Scientist: A tryptophan on a strand marks this site on the KTSC domain-containing protein from Leuconostoc pseudomesenteroides.

The target sequence is: MNLRRMIMIWTFVKSTTIRSVAYDEKNKDLYISFNHGAIYKYPFTPKSLYDGLLNAPSKGHYHGAYIKRRECERVELYK

The starting binder, a nanobody numbered sequentially along its chain, is: QVQLQESGGGLEQAGDSLRLSCAASGLTSSDDAMGWFRQAPGKEREFVAYINLSLGMIYYTNSVKGRFTISRDNAKNTVYLQMNSLKPEDTAVYYCARSNNGRPSPSESDYDYWGQGTQVTVSS

Folding the sequences together gives this model.
């Protein structure tokens, strides 16, 4: 466990399903916060998938096509 | 009472940089959640950036990501917005604000204290 708090940089997006996204370049982790409140971490994810998600015309469609089936875990970043 | 005062606005040319400051007073040590909004003439006030170091979170609107950097000096109770690669569409009055509940939000209704604003004008 790191004893230091990591700063995460998030981007709000326009989407019916996705609220915001973040990418941890050091660990290659993609984070997606959904409008329904859940946050998922997608480990071992190339930065190009994060960049593609941000630039996609439909973020929900992009997630379904390229991200949804990847290994992930639900995480808690808020109390 | 919480009081916020922006400074550092001015007239710049496209491509230039400018740093805004937001001095806060009356905040408690747990009031870490601050944001920047902007309002261009004839438009609604829009979210620009948010910082909460206690949660380890920074947010940007997509149009400023990679160009603007929000930071905070807790010793001085001052939040900064470093604006690089300015564009004419960045022309607006910039406001700092404190989050109602400490959570990130792009909605101005989730912020309860506001500064007076500082004008940024970017000419081509």
């Amino acid at each position: 466990m790191n004893l230091r708090r990591m700063i995460m940089i998030w981007t709000f997006v326009k989407s019916t399903t996705i609220r915001s996204v973040a990418y941890d370049e050091k660990n290659k982790d993609l984070y997606i916060s959904f409008n329904h409140g859940a946050i998922y971490k997608y480990p071992f994810t190339p930065k190009s998938l994060y960049d593609g998600l941000l630039n996609a015309p439909s973020k929900g469609h992009y997630h379904g096509a390229y991200i949804k089936r990847r290994e992930c875990e639900r995480v808690e970043l808020y109390k | 009472q919480v009081q916020l005062q922006e400074s550092g606005g001015g007239l710049e040319q496209a491509g230039d940089s400018l740093r805004l400051s937001c001095a806060a007073s009356g905040l408690t040590s747990s009031d870490d959640a601050m944001g920047w909004f902007r309002q261009a003439p004839g438009k609604e006030r829009e979210f620009v950036a948010y910082i909460n170091l206690s949660l380890g979170m920074i947010y940007y609107t997509n149009s400023v990501k990679g160009r603007f950097t929000i930071s905070r000096d807790n010793a001085k109770n001052t939040v900064y917005l470093q604006m690089n690669s300015l564009k004419p569409e960045d022309t607006a009055v910039y406001y700092c604000a404190r989050s109602n509940n400490g959570r990130p939000s792009p909605s101005e209704s989730d912020y309860d204290y506001w500064g007076q604003g500082t004008q940024v004008t970017v000419s081509s």

How do they meet?

Colleague: All structures and binding effects here are computed, not measured. The binder's Gly56 and Ile58 in CDR2 and Tyr60 in the framework pair backbones with target Met8 and Trp10. Binder Met57 and Tyr59 rest against that tryptophan, while CDR3 reaches target Phe12, Arg19 and Tyr78. Each candidate alters the best design so far, and only improvements carry forward.

Scientist: Does G102S, in CDR3, compromise recognition of the target?

Colleague: Yes, predicted recognition is compromised. Neither residue makes a lasting contact, so the interface offers no clear reason.

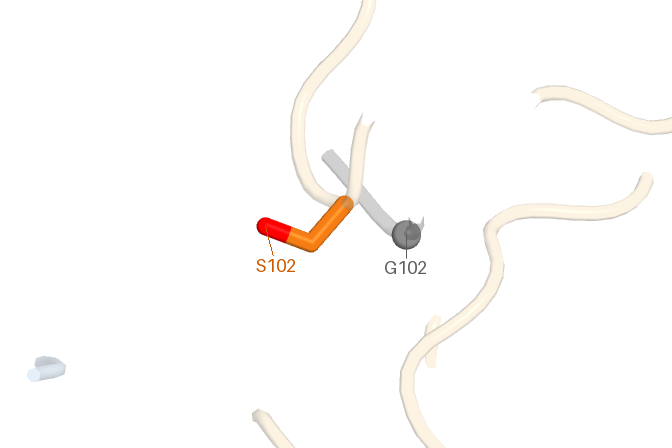
G102S has no target residue near enough to draw; close-ups show old side chains in gray, new ones in orange and target residues in blue. The close-ups each come from a single predicted structure, whose polar contacts are dashed; the discussion ignores those that don't recur across predictions.

Scientist: Does I58V with G102S improve binding, or is it a liability?

Colleague: It's a large predicted liability. Binder Ile58 lies against target Ile7 within the backbone pairing. This candidate has no reliable placement, leaving valine's role unclear.

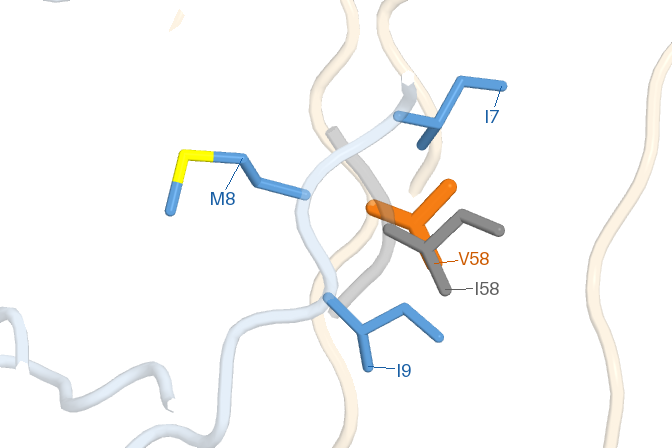
I58V beside target Ile7, Met8 and Ile9.

Scientist: Good or bad for binding: Y50Q with I58V, both in CDR2?

Colleague: Bad, as modelled. Binder position 50 has no stable contact either way, and Val58 keeps the pairing while adding target Ile9. Binder Arg103 approaches target Arg19, so repulsion may contribute.

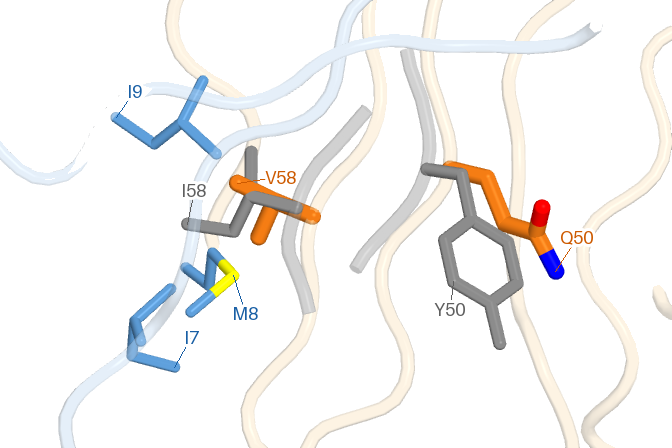
I58V and Y50Q with target Ile7, Met8 and Ile9.

Scientist: Is the L55D variant a stronger or weaker binder than the best design so far?

Colleague: Much weaker in the prediction, with no dependable arrangement. This CDR2 leucine only grazes target Arg5 and Leu77; a charge may be unwelcome beside the latter.

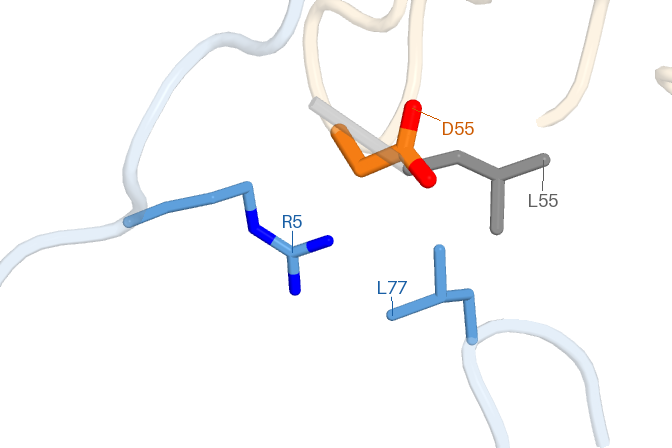
L55D laid onto the earlier design's pose, with target Arg5 and Leu77.

Scientist: Is combining M57R, Y59V and R103F neutral for binding?

Colleague: No, it's predicted to be very detrimental, and the placement is uncertain. Originally, binder Met57 and Tyr59 cover target Trp10, and CDR3's Arg103 meets target Tyr78. Disrupted packing is plausible, but no single change can be blamed.

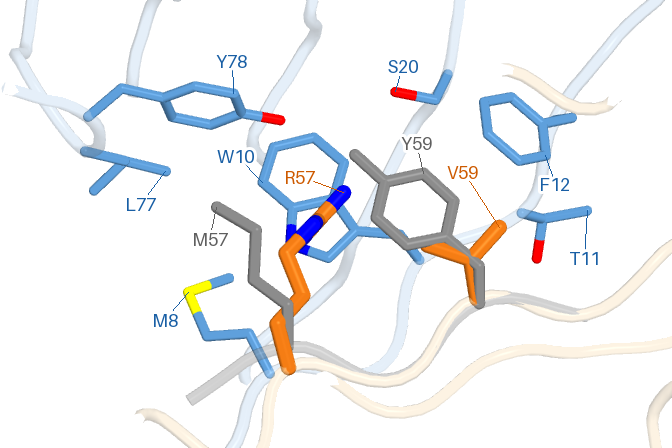
M57R and Y59V laid onto the earlier pose, around target Trp10, Phe12 and Tyr78.

Scientist: Does S54T, in CDR2, compromise recognition?

Colleague: No, predicted recognition is about the same, so serine stays. Its backbone hydrogen bond to target Arg5 disappears, while binder Tyr60 gains one with target Phe12, perhaps offsetting this and other losses.

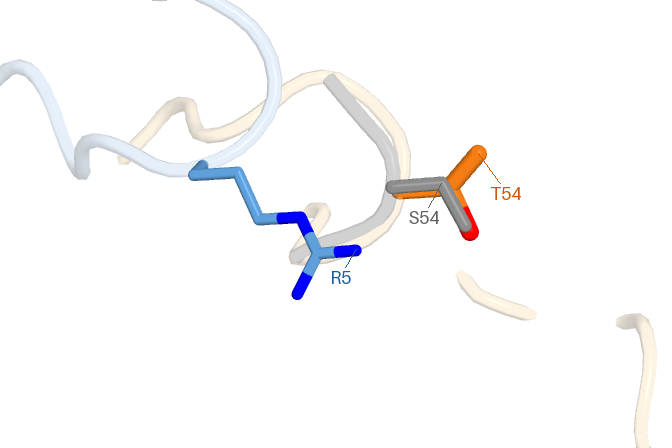
S54T beside target Arg5.

Scientist: Does Y59Q improve binding, or is it a liability?

Colleague: It's a major computed liability. The CDR2 tyrosine lies against target Trp10 and Phe12 and hydrogen-bonds to target Ser20. Glutamine yields no trustworthy complex, possibly because it cannot replace that aromatic packing.

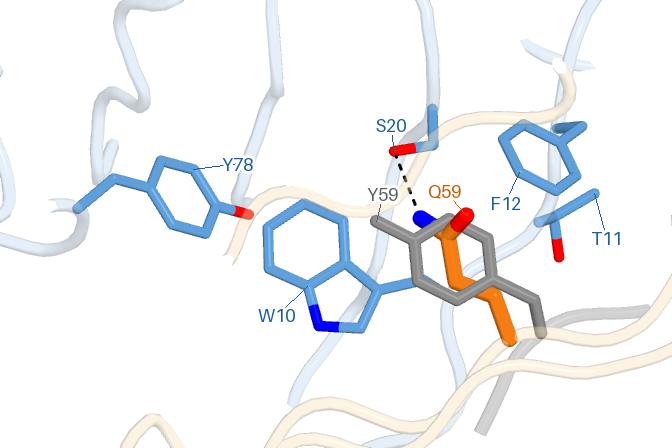
Y59Q among target Trp10, Phe12 and Ser20.

Scientist: Good or bad for binding: G56Y, Y59G and G102S together?

Colleague: Good, by prediction, and all three carry forward. Binder Tyr56 adds packing against target Ile7, Gly59 only brushes target Trp10 and Phe12, and Ser102 has no lasting contact. Binder Tyr60 and Asn62 gain backbone bonds with target Phe12. Removing the ring at 59 may let the pairing extend, though no change is isolated.

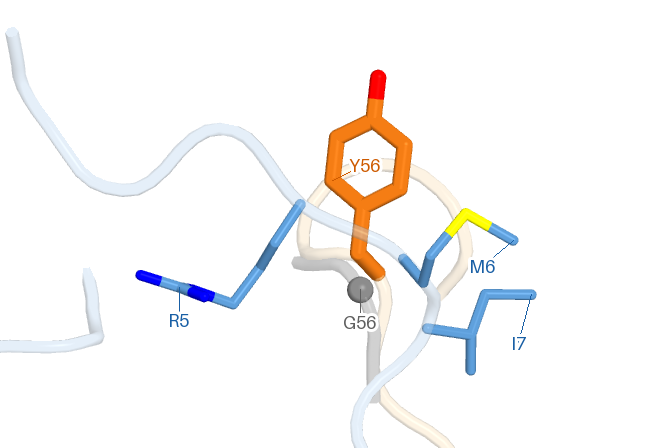
G56Y beside target Arg5, Met6 and Ile7.

Scientist: Is the variant with L53P and G59Q stronger or weaker than the best design so far?

Colleague: Far weaker, as predicted, with no settled placement. Both CDR2 residues made only light contact, Leu53 with target Ile7 and Gly59 with target Trp10 and Phe12. Proline might distort the loop, or glutamine crowd the pairing.

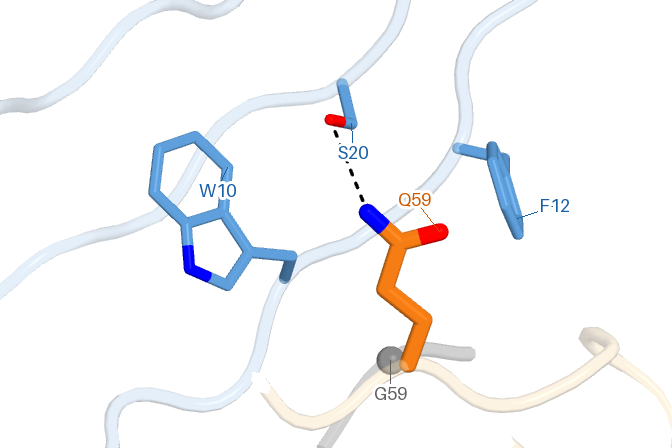
G59Q with target Trp10, Phe12 and Ser20.

Scientist: Is I58V with Y111F neutral as far as binding goes?

Colleague: No, it's predicted to be beneficial, and both stay. Binder Val58 keeps the backbone bonds and touches target Ile9 as well as Ile7, suggesting a good hydrophobic fit. CDR3 position 111 has no stable contact before or after, but could contribute indirectly.

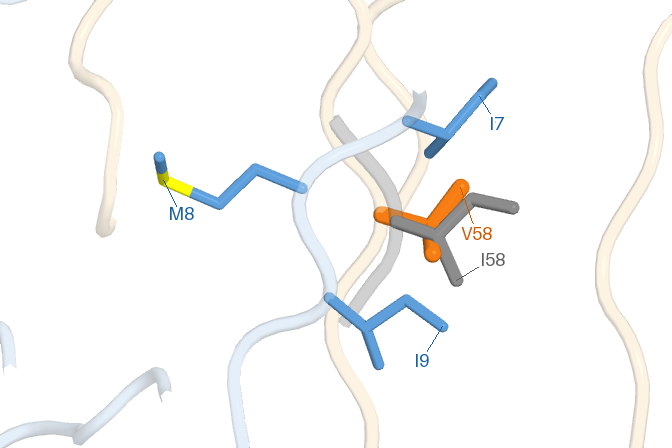
I58V alongside target Ile7, Met8 and Ile9.

Scientist: Does P106W, in CDR3, compromise recognition?

Colleague: Yes, modelled recognition suffers badly. Tryptophan presses against target Phe12 and Arg19, which proline only skimmed, but binder Tyr50 loses target Phe12 and binder Met57 loses target Met8. The bulk may displace its neighbors.

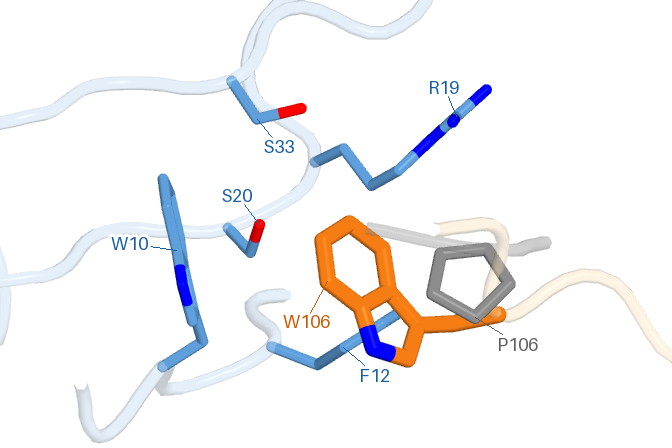
P106W among target Trp10, Phe12 and Arg19.

Scientist: Do Y56L, V58I and S107D improve binding, or are they a liability?

Colleague: They're a predicted liability. Binder position 56 trades target Arg4 for Ile7, position 58 loses target Ile9, and CDR3 position 107 loses its faint contact with target Arg19. Poorer packing along the strand may be responsible.

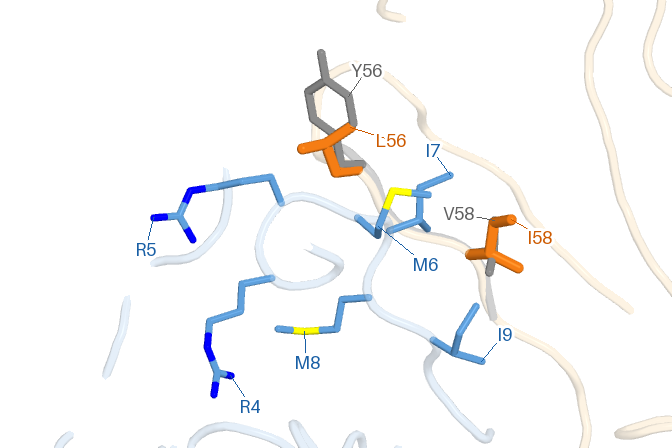
Y56L and V58I with target Arg4, Ile7, Met8 and Ile9.

Scientist: Good or bad for binding: L55N, M57S and S107G?

Colleague: Very bad, in the prediction. Binder Asn55 loses leucine's packing against target Tyr78 and Lys79. Binder Ser57 bonds to the target backbone but gives up target Trp10 and Leu77, and binder Gly107 makes no lasting contact. The polar bonds apparently cannot repay the lost packing.

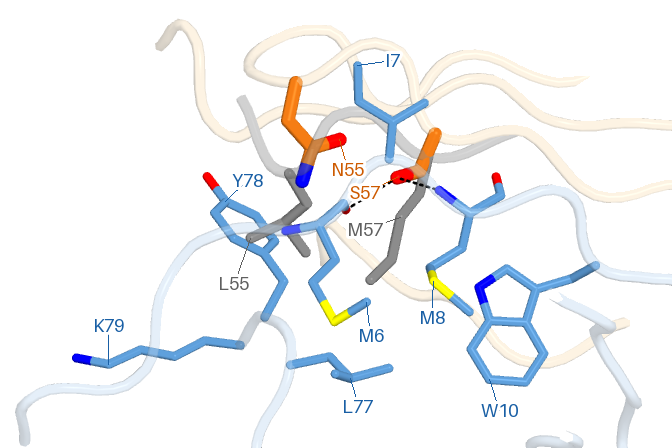
M57S and L55N among target Met8, Trp10, Leu77 and Tyr78.

Scientist: Is the variant with Y50H, Y56H and S105A stronger or weaker than the best design so far?

Colleague: It's expected to be much weaker. Binder His50 still meets target Phe12, and His56 exchanges target Arg4 for Arg5 and Ile7. In CDR3, Ala105 gains packing but loses serine's hydrogen bonds to target Ser20 and Ser33, possibly part of the cost.

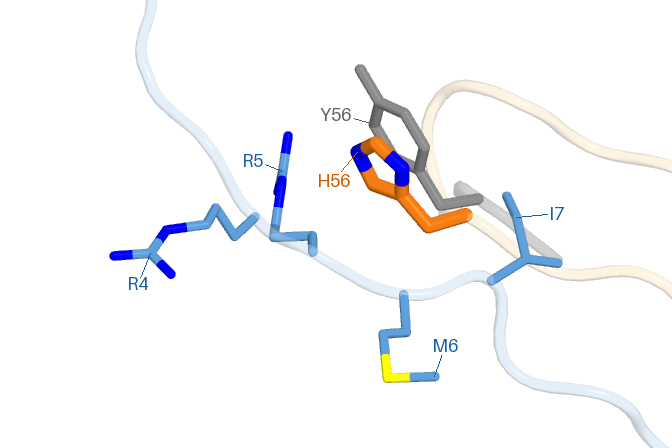
Y56H beside target Arg4, Arg5 and Ile7.

Scientist: Is restoring starting residues through Y56G, V58I and G59Y neutral?

Colleague: No, it's computed to be highly detrimental. Binder Gly56 loses target Arg4, while Ile58 keeps valine's contacts. Binder Tyr59 regains its aromatic packing, yet binder Asn62 loses its backbone bond with target Phe12, again suggesting that the extended pairing matters.

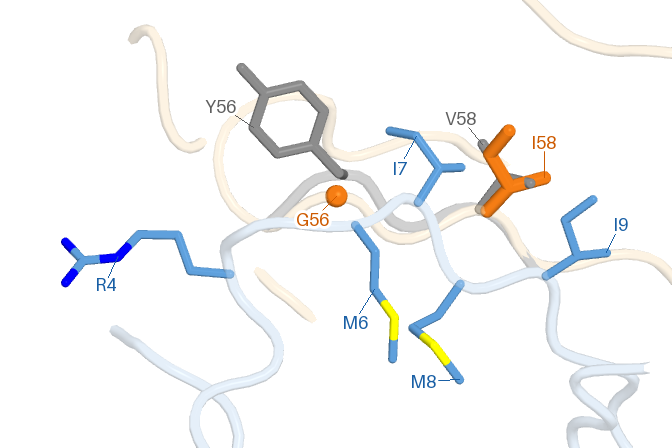
V58I and Y56G with target Arg4, Ile7, Met8 and Ile9.

Scientist: Does Y50H alone compromise recognition?

Colleague: Yes, predicted recognition is compromised. Both rings meet target Phe12, although binder Met57 loses target Met8. These contacts don't clearly explain the decline.

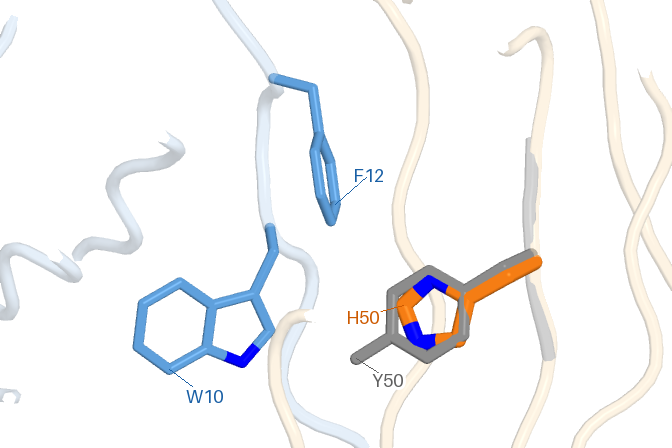
Y50H beside target Trp10 and Phe12.

Scientist: Does Y50Q improve binding, or is it a liability?

Colleague: It improves predicted binding and is kept. Glutamine only brushes target Phe12, but binder Asn62 and Arg103 gain hydrogen bonds to the backbones of target Leu54 and Gly37, respectively. A flexible side chain may allow closer settling than either ring. Since Y50Q with I58V fares worse in the starting design, the benefit seems to depend on the other changes.

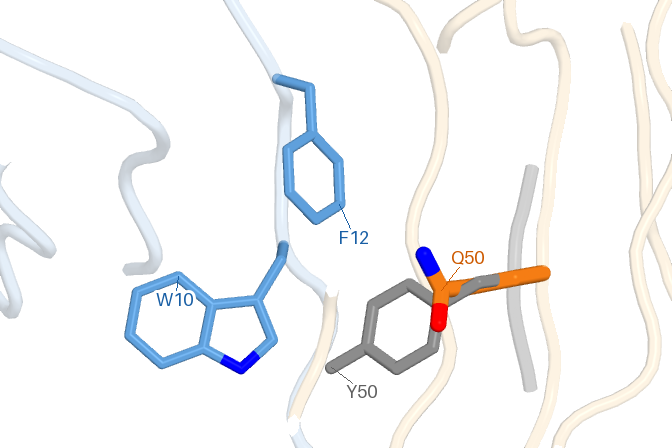
Y50Q beside target Trp10 and Phe12.

Scientist: Which design is best overall?

Colleague: The one carrying Y50Q, G56Y, I58V, Y59G, G102S and Y111F, predicted to bind far better than the start through a confidently modelled interface. Its sequence is: QVQLQESGGGLEQAGDSLRLSCAASGLTSSDDAMGWFRQAPGKEREFVAQINLSLYMVGYTNSVKGRFTISRDNAKNTVYLQMNSLKPEDTAVYYCARSNNSRPSPSESDFDYWGQGTQVTVSS

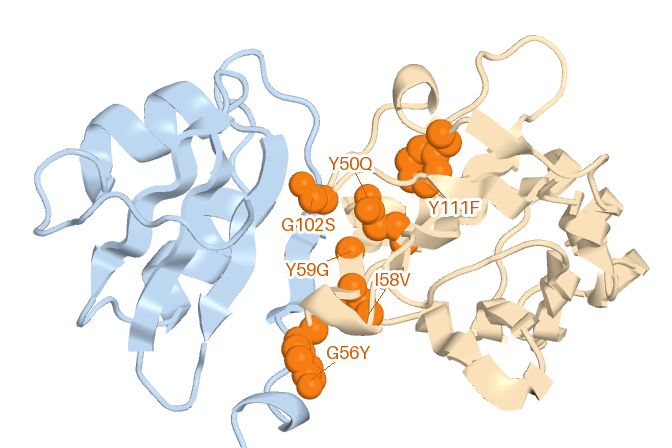
The whole final complex, with the target pale blue, the binder pale orange and side chains that differ from the start as orange spheres.

Scientist: What does this target want from a binder?

Colleague: The predictions favor extended backbone pairing, from binder positions 56, 58, 60 and 62 to target Met8, Trp10 and Phe12. Around it they favor hydrophobic side chains: binder Val58 against target Ile7 and Ile9, binder Met57 against target Trp10, binder Leu55 against target Tyr78, and binder Phe47 and Pro106 against target Phe12. In the binder, Tyr56, Gly59 and Ser102 are favored as a set, with flexible Gln50 in that setting.

They disfavor aspartate at binder position 55, glutamine at 59, histidine at 50, tryptophan at 106, and combinations that make 57 polar or charged. Above all, they favor side chains that fit around the paired strands, even when a larger one would touch more of the target.